The target is a right-handed parallel beta-helix repeat-containing protein from an unclassified Haladaptatus, possibly just one domain of it.

Target sequence: MISSPGTYHITQDIQGGQLAKSCITINASHVTLNGRDHIIIGRGVTDSTAILIQNRMGITDVSVNSVRIRRWNRGVHIVNASQVTVQNVDAWLNAEGVTVWNSSEIKIVGGRLTRNLIGLVVDDSSSQIAVSKAHIEQNQINVDWAYNRSETKTTSNS

Starting nanobody binder, numbered sequentially rather than by an antibody scheme: QVQLQESGGGLVQPGGSLRLSCAASGSTSRIYFTGWYRQAPGKQRELVAAILKSGYIYYADSVKGRFTISRDNAKNTVYLQMNSLKPEDTAVYYCTAKSFGDLRDYWGQGTQVTVSS

Backbone model:
Amino acid sequence: MISSPGTYHITQDIQGGQLAKSCITINASHVTLNGRDHIIIGRGVTDSTAILIQNRMGITDVSVNSVRIRRWNRGVHIVNASQVTVQNVDAWLNAEGVTVWNSSEIKIVGGRLTRNLIGLVVDDSSSQIAVSKAHIEQNQINVDWAYNRSETKTTSNS
Amino acid sequence: QVQLQESGGGLVQPGGSLRLSCAASGSTSRIYFTGWYRQAPGKQRELVAAILKSGYIYYADSVKGRFTISRDNAKNTVYLQMNSLKPEDTAVYYCTAKSFGDLRDYWGQGTQVTVSS
Repeated sequence: MISSPGTYHITQDIQGGQLAKSCITINASHVTLNGRDHIIIGRGVTDSTAILIQNRMGITDVSVNSVRIRRWNRGVHIVNASQVTVQNVDAWLNAEGVTVWNSSEIKIVGGRLTRNLIGLVVDDSSSQIAVSKAHIEQNQINVDWAYNRSETKTTSNS
Repeated sequence: QVQLQESGGGLVQPGGSLRLSCAASGSTSRIYFTGWYRQAPGKQRELVAAILKSGYIYYADSVKGRFTISRDNAKNTVYLQMNSLKPEDTAVYYCTAKSFGDLRDYWGQGTQVTVSS
């Protein structure tokens, strides 16, 4: 669990199958997680999350960089947060690549969300979601605005 | 805070039909995905069909054209109509739902479907 501000590095590949609910939990603001192109691999897509960004009091200013994620129910799960950047993250063979709930100012920059059930899921309470230079393709569902598809949100696809 | 109650399983001859029901209760307003998985003995669980709040519907290739998923919003119930059943469809069928704000998905208890002559 990352519970204080700072820059954190993944220094080796991680097999998360022994974890009960999340492999890496970020519950503090002002966190940078550098994956260094390491893989976080789960045991399946049941009740598991590779990277959870959540705090009941809210979180701001978090970045997750250069990490590869497969075999999770949720790859990156962003909850009650603002100013979050997901940069150069590859997520495949998950149920959901990136899931965003009740969050704002979320940037997905570069990387690949491919061969998941759903590439990117965003609820209708979230806002200011920007996608740039990311490949969200070859999923069963590439992007799901999970409530009101008639509302306009600003997005930038690759 | 979501409970899923499955019903409708049973024994049926090849070529027959069954309809599974998944009734949701509790805090259902944040559910964005409701689906059916199945697991045969010695096999991995597979997603069979799903219906999303957005209206998107998914079917596995092995059931496309034979199974139909539908939703009755007034009853908070999702149905799986299974036609032209084959012995290969024999499995425990599980209803599942994904809800925003919850770390884990919700699962029903499972209902056995057996296709045998």

Every structure and every effect on binding described here comes from a computational prediction of the interface, not from a measurement.

What does F100D do to the binder's CDR3, where F100 lies against target W101, V121, V122, D123 and A146?

It is predicted to be harmful relative to the starting design, which serves as the reference. The variant cannot be placed on the target with confidence. Aspartate probably covers this largely nonpolar patch poorly, and it may also be repelled by target D123.

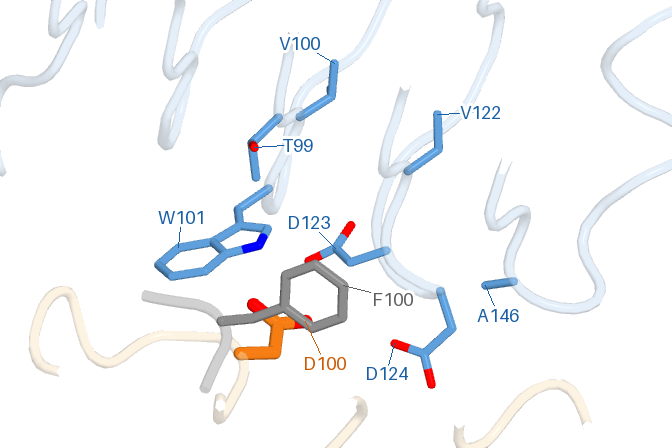
F100D near target W101, V122, D123 and A146, with the old side chain in gray, the new one in orange and target residues in blue. These views use one predicted model apiece and draw its polar contacts as dashes; only those that persist from model to model count as bonds in the text.

In CDR2, binder S54 forms a hydrogen bond with target D144. How does S54N fare?

This variant ranks lower, and no reliable binding arrangement emerges. Asparagine can also form hydrogen bonds, but its extra length may not fit where serine's short hydroxyl reaches the carboxylate.

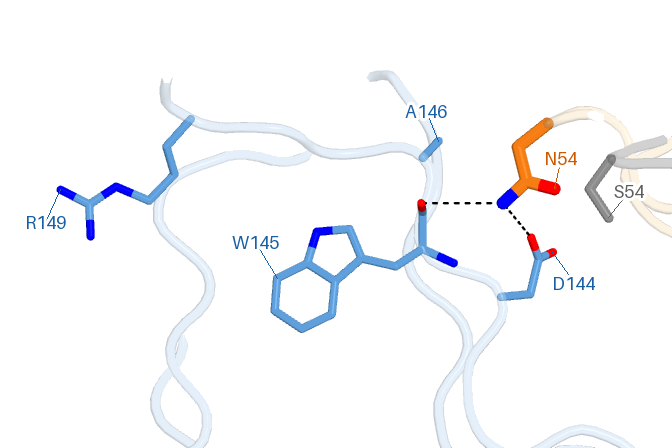
S54N beside target D144, W145 and A146.

What if F100W puts a larger ring on the patch around target W101 and V121?

The mutation is predicted to be harmless but no real gain, so the reference keeps F100. Tryptophan holds most of the same contacts, adding target T99 and giving up A146. The patch appears to accept either hydrophobic ring.

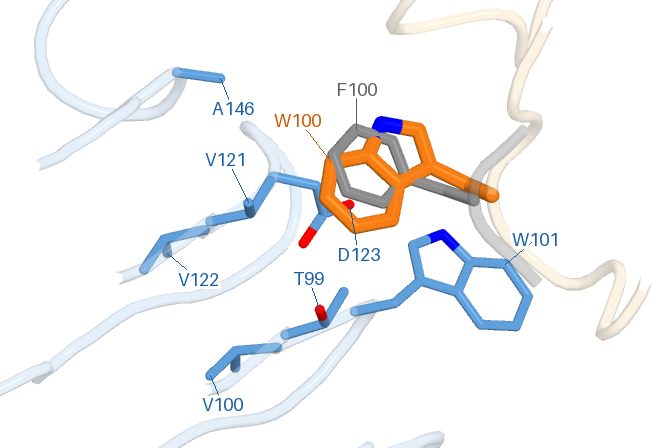
F100W among target T99, W101, V121, V122 and D123.

Binder R30, in CDR1, rests against target W101. What comes of R30F?

It ranks below the reference. The phenylalanine finds no lasting contact with the target. Two aromatic rings might seem natural partners, but arginine's long, flexible side chain probably reaches this tryptophan in a way that the rigid ring cannot.

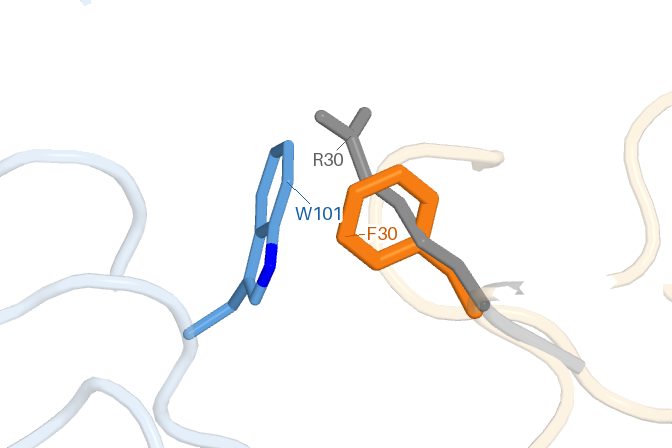
R30F and target W101.

What happens with Y56K, at a CDR2 position where the tyrosine leans on target I141?

The variant ranks far higher and becomes the reference. K56 donates a hydrogen bond to the backbone of target V143 and forms a salt bridge with D144. A flexible, positively charged side chain seems well matched to this acidic stretch of strand, enough to outweigh the loss of the salt bridge between binder K98 and target E96.

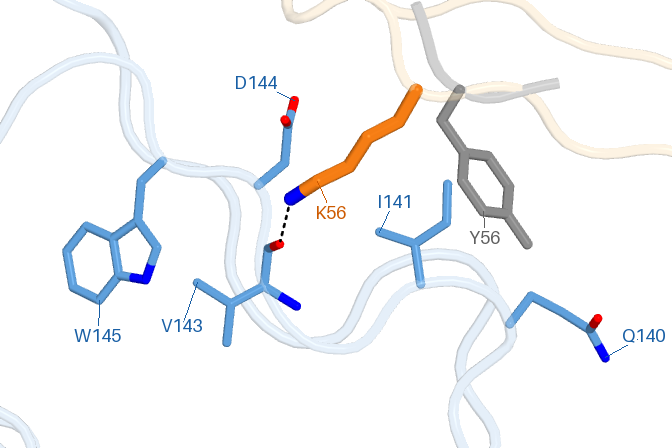
Y56K alongside target I141, V143 and D144.

Binder G101, in CDR3, only grazes target W101. What is the effect of adding a side chain with G101L?

The prediction is that it does harm. Leucine makes no consistent target contact, and binder R30 leaves target W101 for salt bridges with D123 and D124. Although binder Y32 picks up W101, K56 loses its salt bridge to target D144, and D102 its backbone hydrogen bond to target R74. The loop may need glycine's small size or flexibility.

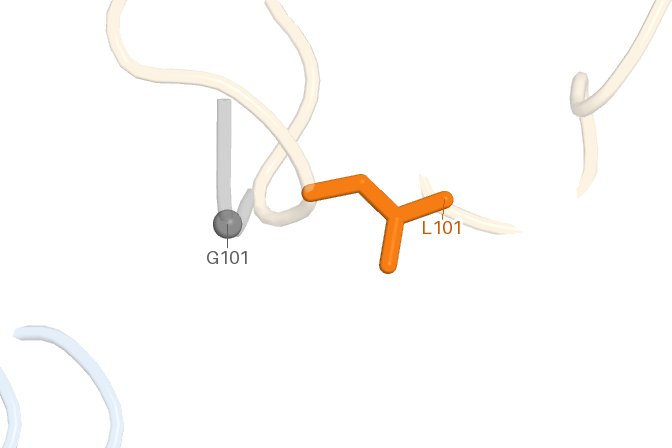
G101L with the old binder overlaid on the new pose, and no target residue near enough to be drawn.

Binder D105, in CDR3, hydrogen-bonds to target N73, pairs with R74, and makes a backbone hydrogen bond to D47, whose negative charge lies close to its own. How does D105N compare?

It is predicted to be helpful and joins Y56K in the reference. N105 keeps both hydrogen bonds but gives up the salt bridge, and binder L103 loses its backbone bond to target R74. Meanwhile, binder K98 regains its bridge to target E96, and K56 and Y58 settle against target I141 and L117, respectively. Relief from repulsion by target D47 plausibly outweighs the losses.

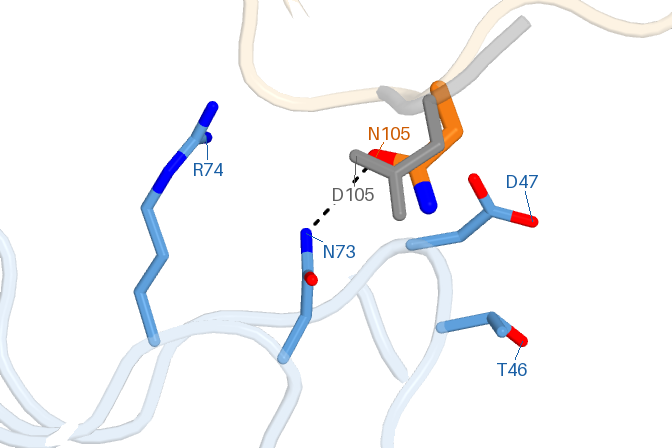
D105N amid target T46, D47, N73 and R74.

What follows when S54G removes the binder hydroxyl that bonds to target D144?

The design ranks lower. Glycine has no stable contact with the target, and binder K56 loses its salt bridge to D144 as well. Taken with S54N, this suggests that serine has the right size and chemistry here, and that it may help hold the neighboring charge pair in place.

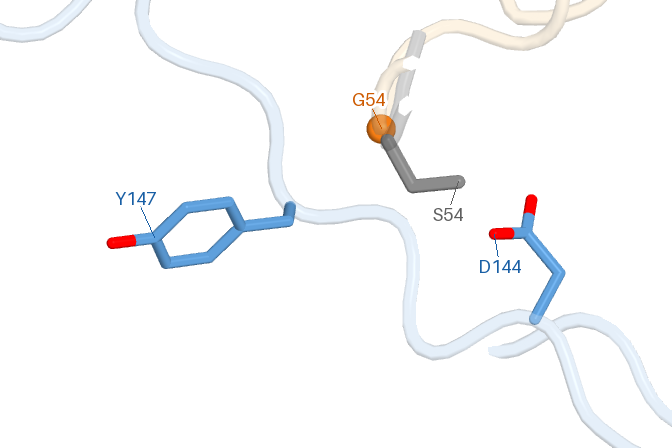
S54G near target D144 and Y147.

Binder K98, in CDR3, has a hydrogen bond to target N73 and a salt bridge to E96. Where does K98P land?

It lands far below the reference. Proline makes neither interaction and instead touches target L117 as the binder shifts position. Binder R30 comes off target W101, while L52 and S54 both lose target D144. Removing the charged anchor and constraining the backbone could each contribute.

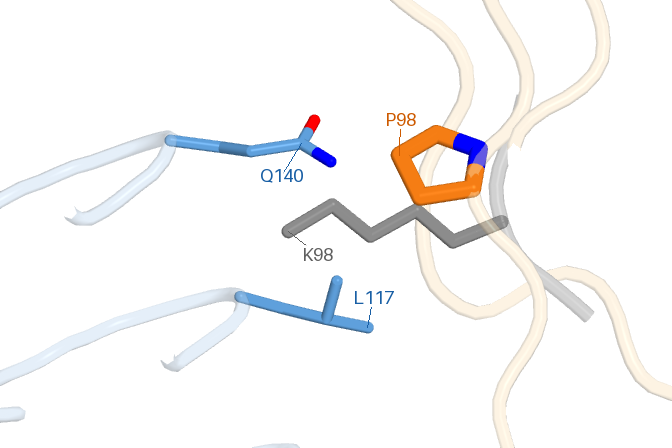
K98P with target L117 and Q140, the old binder overlaid on the new pose.

In CDR2, binder Y58 sits against target L117 and Q140. What does removing its hydroxyl through Y58F do?

The ranking is essentially unchanged, and Y58 stays. Phenylalanine touches the same residues, so the ring probably does the work. Added contacts from binder Y37 to target T46 and from F100 to target A146 bring no clear benefit.

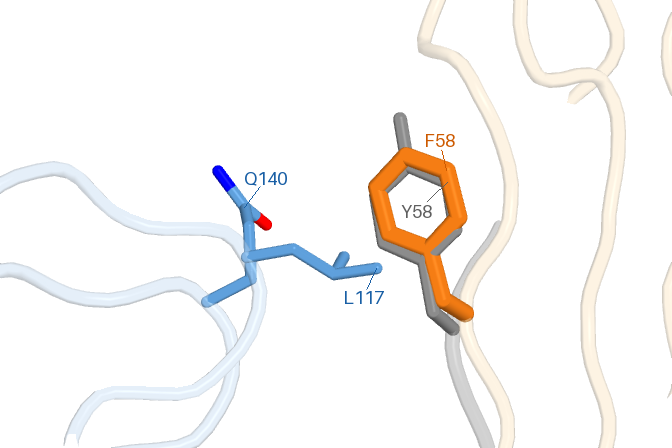
Y58F next to target L117 and Q140.

And K98F, which puts an aromatic ring in place of the lysine that engages target N73 and E96?

This is predicted to be very harmful, leaving the binder without a dependable placement. Phenylalanine lacks proline's backbone restriction, so the simplest explanation for both variants is the loss of lysine's charged, hydrogen-bonding tip.

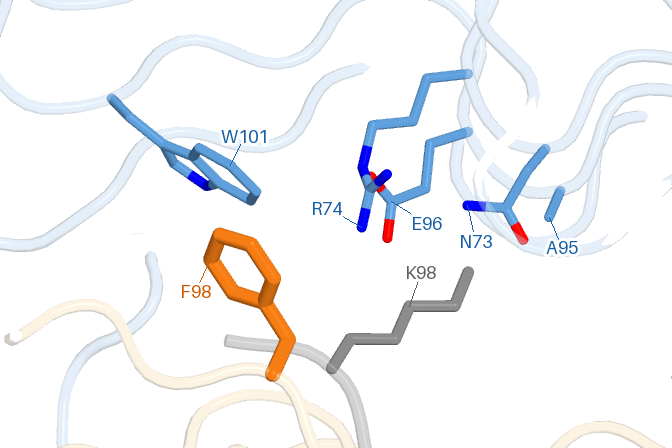
K98F near target N73, R74 and E96.

Binder Y32, in CDR1, hydrogen-bonds to target R74 and E96 while nestling against E96 and V121. How does the design respond to Y32R?

It ranks much lower, and the modelled complex is too uncertain to read contacts from. Arginine could in principle pair with target E96, but it removes the ring and brings a positive charge toward R74. Tyrosine likely suits this mixed surface because its hydroxyl can both donate and accept hydrogen bonds.

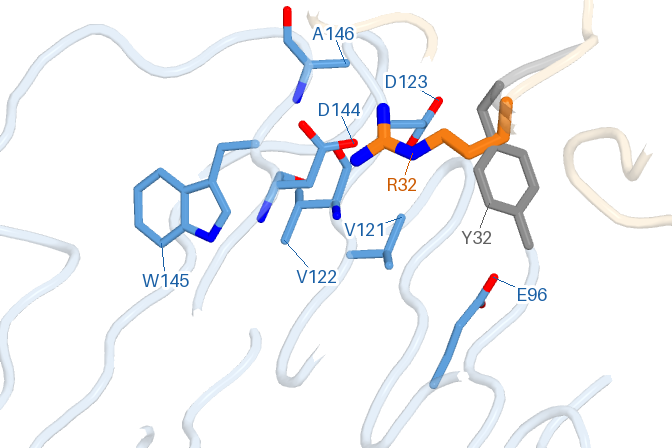
Y32R overlaid on the earlier design's pose, with target E96, V121, D123 and D144.

Binder R104, in CDR3, only brushes target D47. What does reversing its charge with R104D bring?

The variant ranks higher, making Y56K+R104D+D105N the reference. D104 lies against target K21 and forms a salt bridge with it. Binder L103 recovers its backbone bond to target R74, and Y37 and F100 gain contact with target T46 and A146, though N105 loses its backbone bond to target D47. The likely benefit is that a nearly idle side chain now has a charged partner.

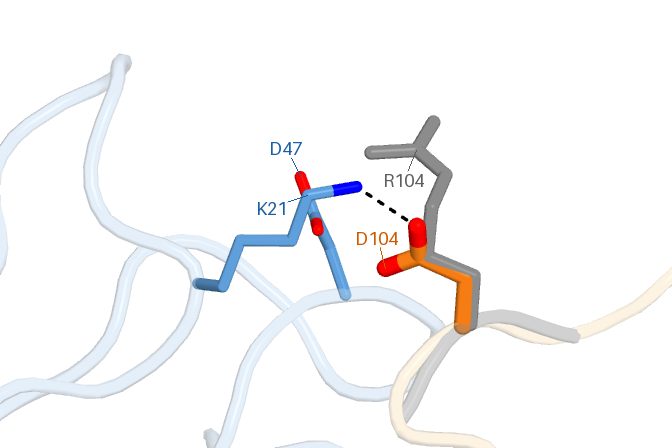
R104D with target K21 and D47.

What about G101Y, which places a ring at the binder glycine that skims target W101?

It is predicted to do substantial harm. Tyrosine reaches target V79 and W101, and new hydrogen bonds involving backbone atoms link binder S99, F100 and N105 to target R74, H77 and T46, respectively. Binder L103 loses its bond to R74. These contacts do not explain so large a drop, but as with leucine, replacing glycine may strain the loop.

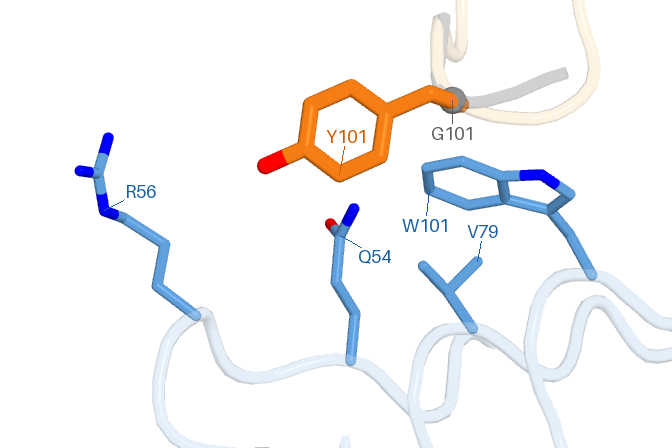
G101Y near target Q54, R56, V79 and W101.

Binder F100 now covers target W101, V121, D123 and A146. How does it take to the extra hydroxyl of F100Y?

The variant falls below the reference. The binder moves, and tyrosine retains only target W101 and D123. As with G101L, binder R30 turns to target D123 and D124 and Y32 meets W101, while the K56 salt bridge and D102 backbone bond disappear. Since the larger tryptophan was tolerated in the starting design, the hydroxyl's polarity or position is a likelier cause than bulk alone.

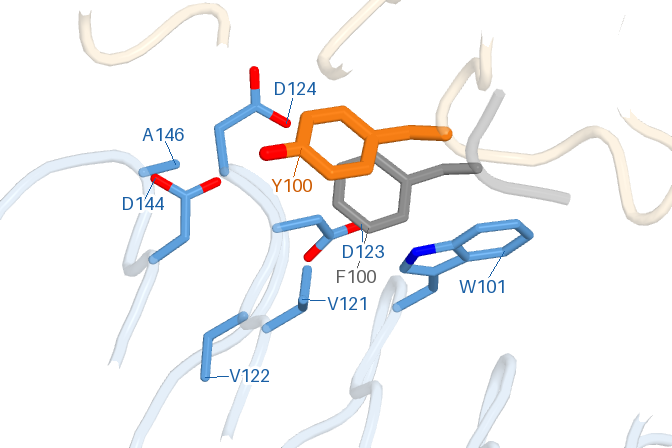
F100Y among target W101, V121, D123 and A146.

Binder L52, in CDR2, fits against target I118, I141 and D144. What is the result of L52F?

It ranks far lower. Phenylalanine keeps both target isoleucines and adds L117, but no longer touches D144. That modest exchange hardly accounts for the size of the effect, though a broad, flat ring may fit this spot less well than branched leucine.

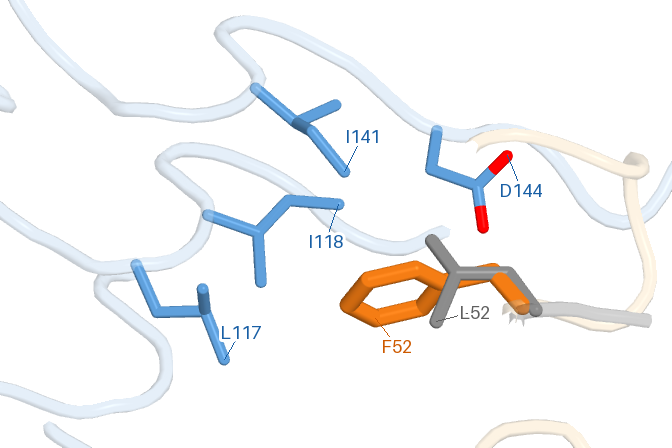
L52F beside target L117, I118, I141 and D144.

Which design comes out best overall?

It is Y56K+R104D+D105N, which ranks far above the starting design and has a confidently predicted interface.

Final sequence: QVQLQESGGGLVQPGGSLRLSCAASGSTSRIYFTGWYRQAPGKQRELVAAILKSGKIYYADSVKGRFTISRDNAKNTVYLQMNSLKPEDTAVYYCTAKSFGDLDNYWGQGTQVTVSS

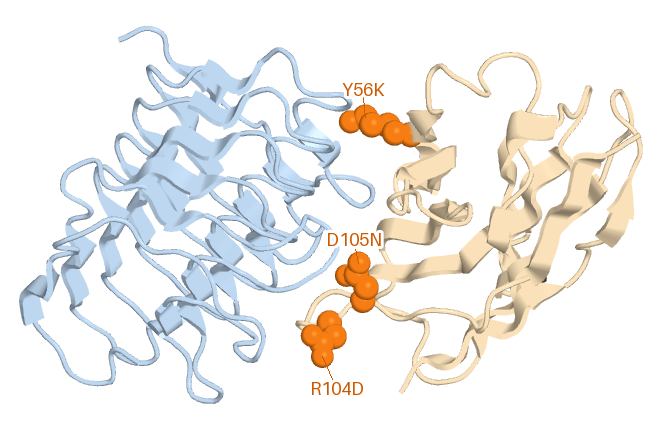
The whole final complex, with the target in pale blue, the binder in pale orange and the side chains of Y56K+R104D+D105N as orange spheres.

So what does this target want from a binder?

The predictions favor charges matched to their local partners: binder K56 for target D144, K98 for target E96, and D104 for target K21. At binder position 105, near target D47, they prefer neutral asparagine to aspartate. They also favor the hydroxyls of binder S54, facing target D144, and Y32, facing target R74 and E96.

For packing, they favor a hydrophobic ring, phenylalanine or tryptophan, at binder position 100 over target W101 and V121, with binder R30 also reaching W101. Leucine suits binder position 52 against target I118 and I141, and either tyrosine or phenylalanine serves at 58 against target L117 and Q140.

On the binder, the predictions argue against aspartate or tyrosine at 100, phenylalanine at 30 or 52, arginine at 32, asparagine or glycine at 54, and giving up the lysine at 98. They also disfavor bulky replacements for G101, even one that adds contacts.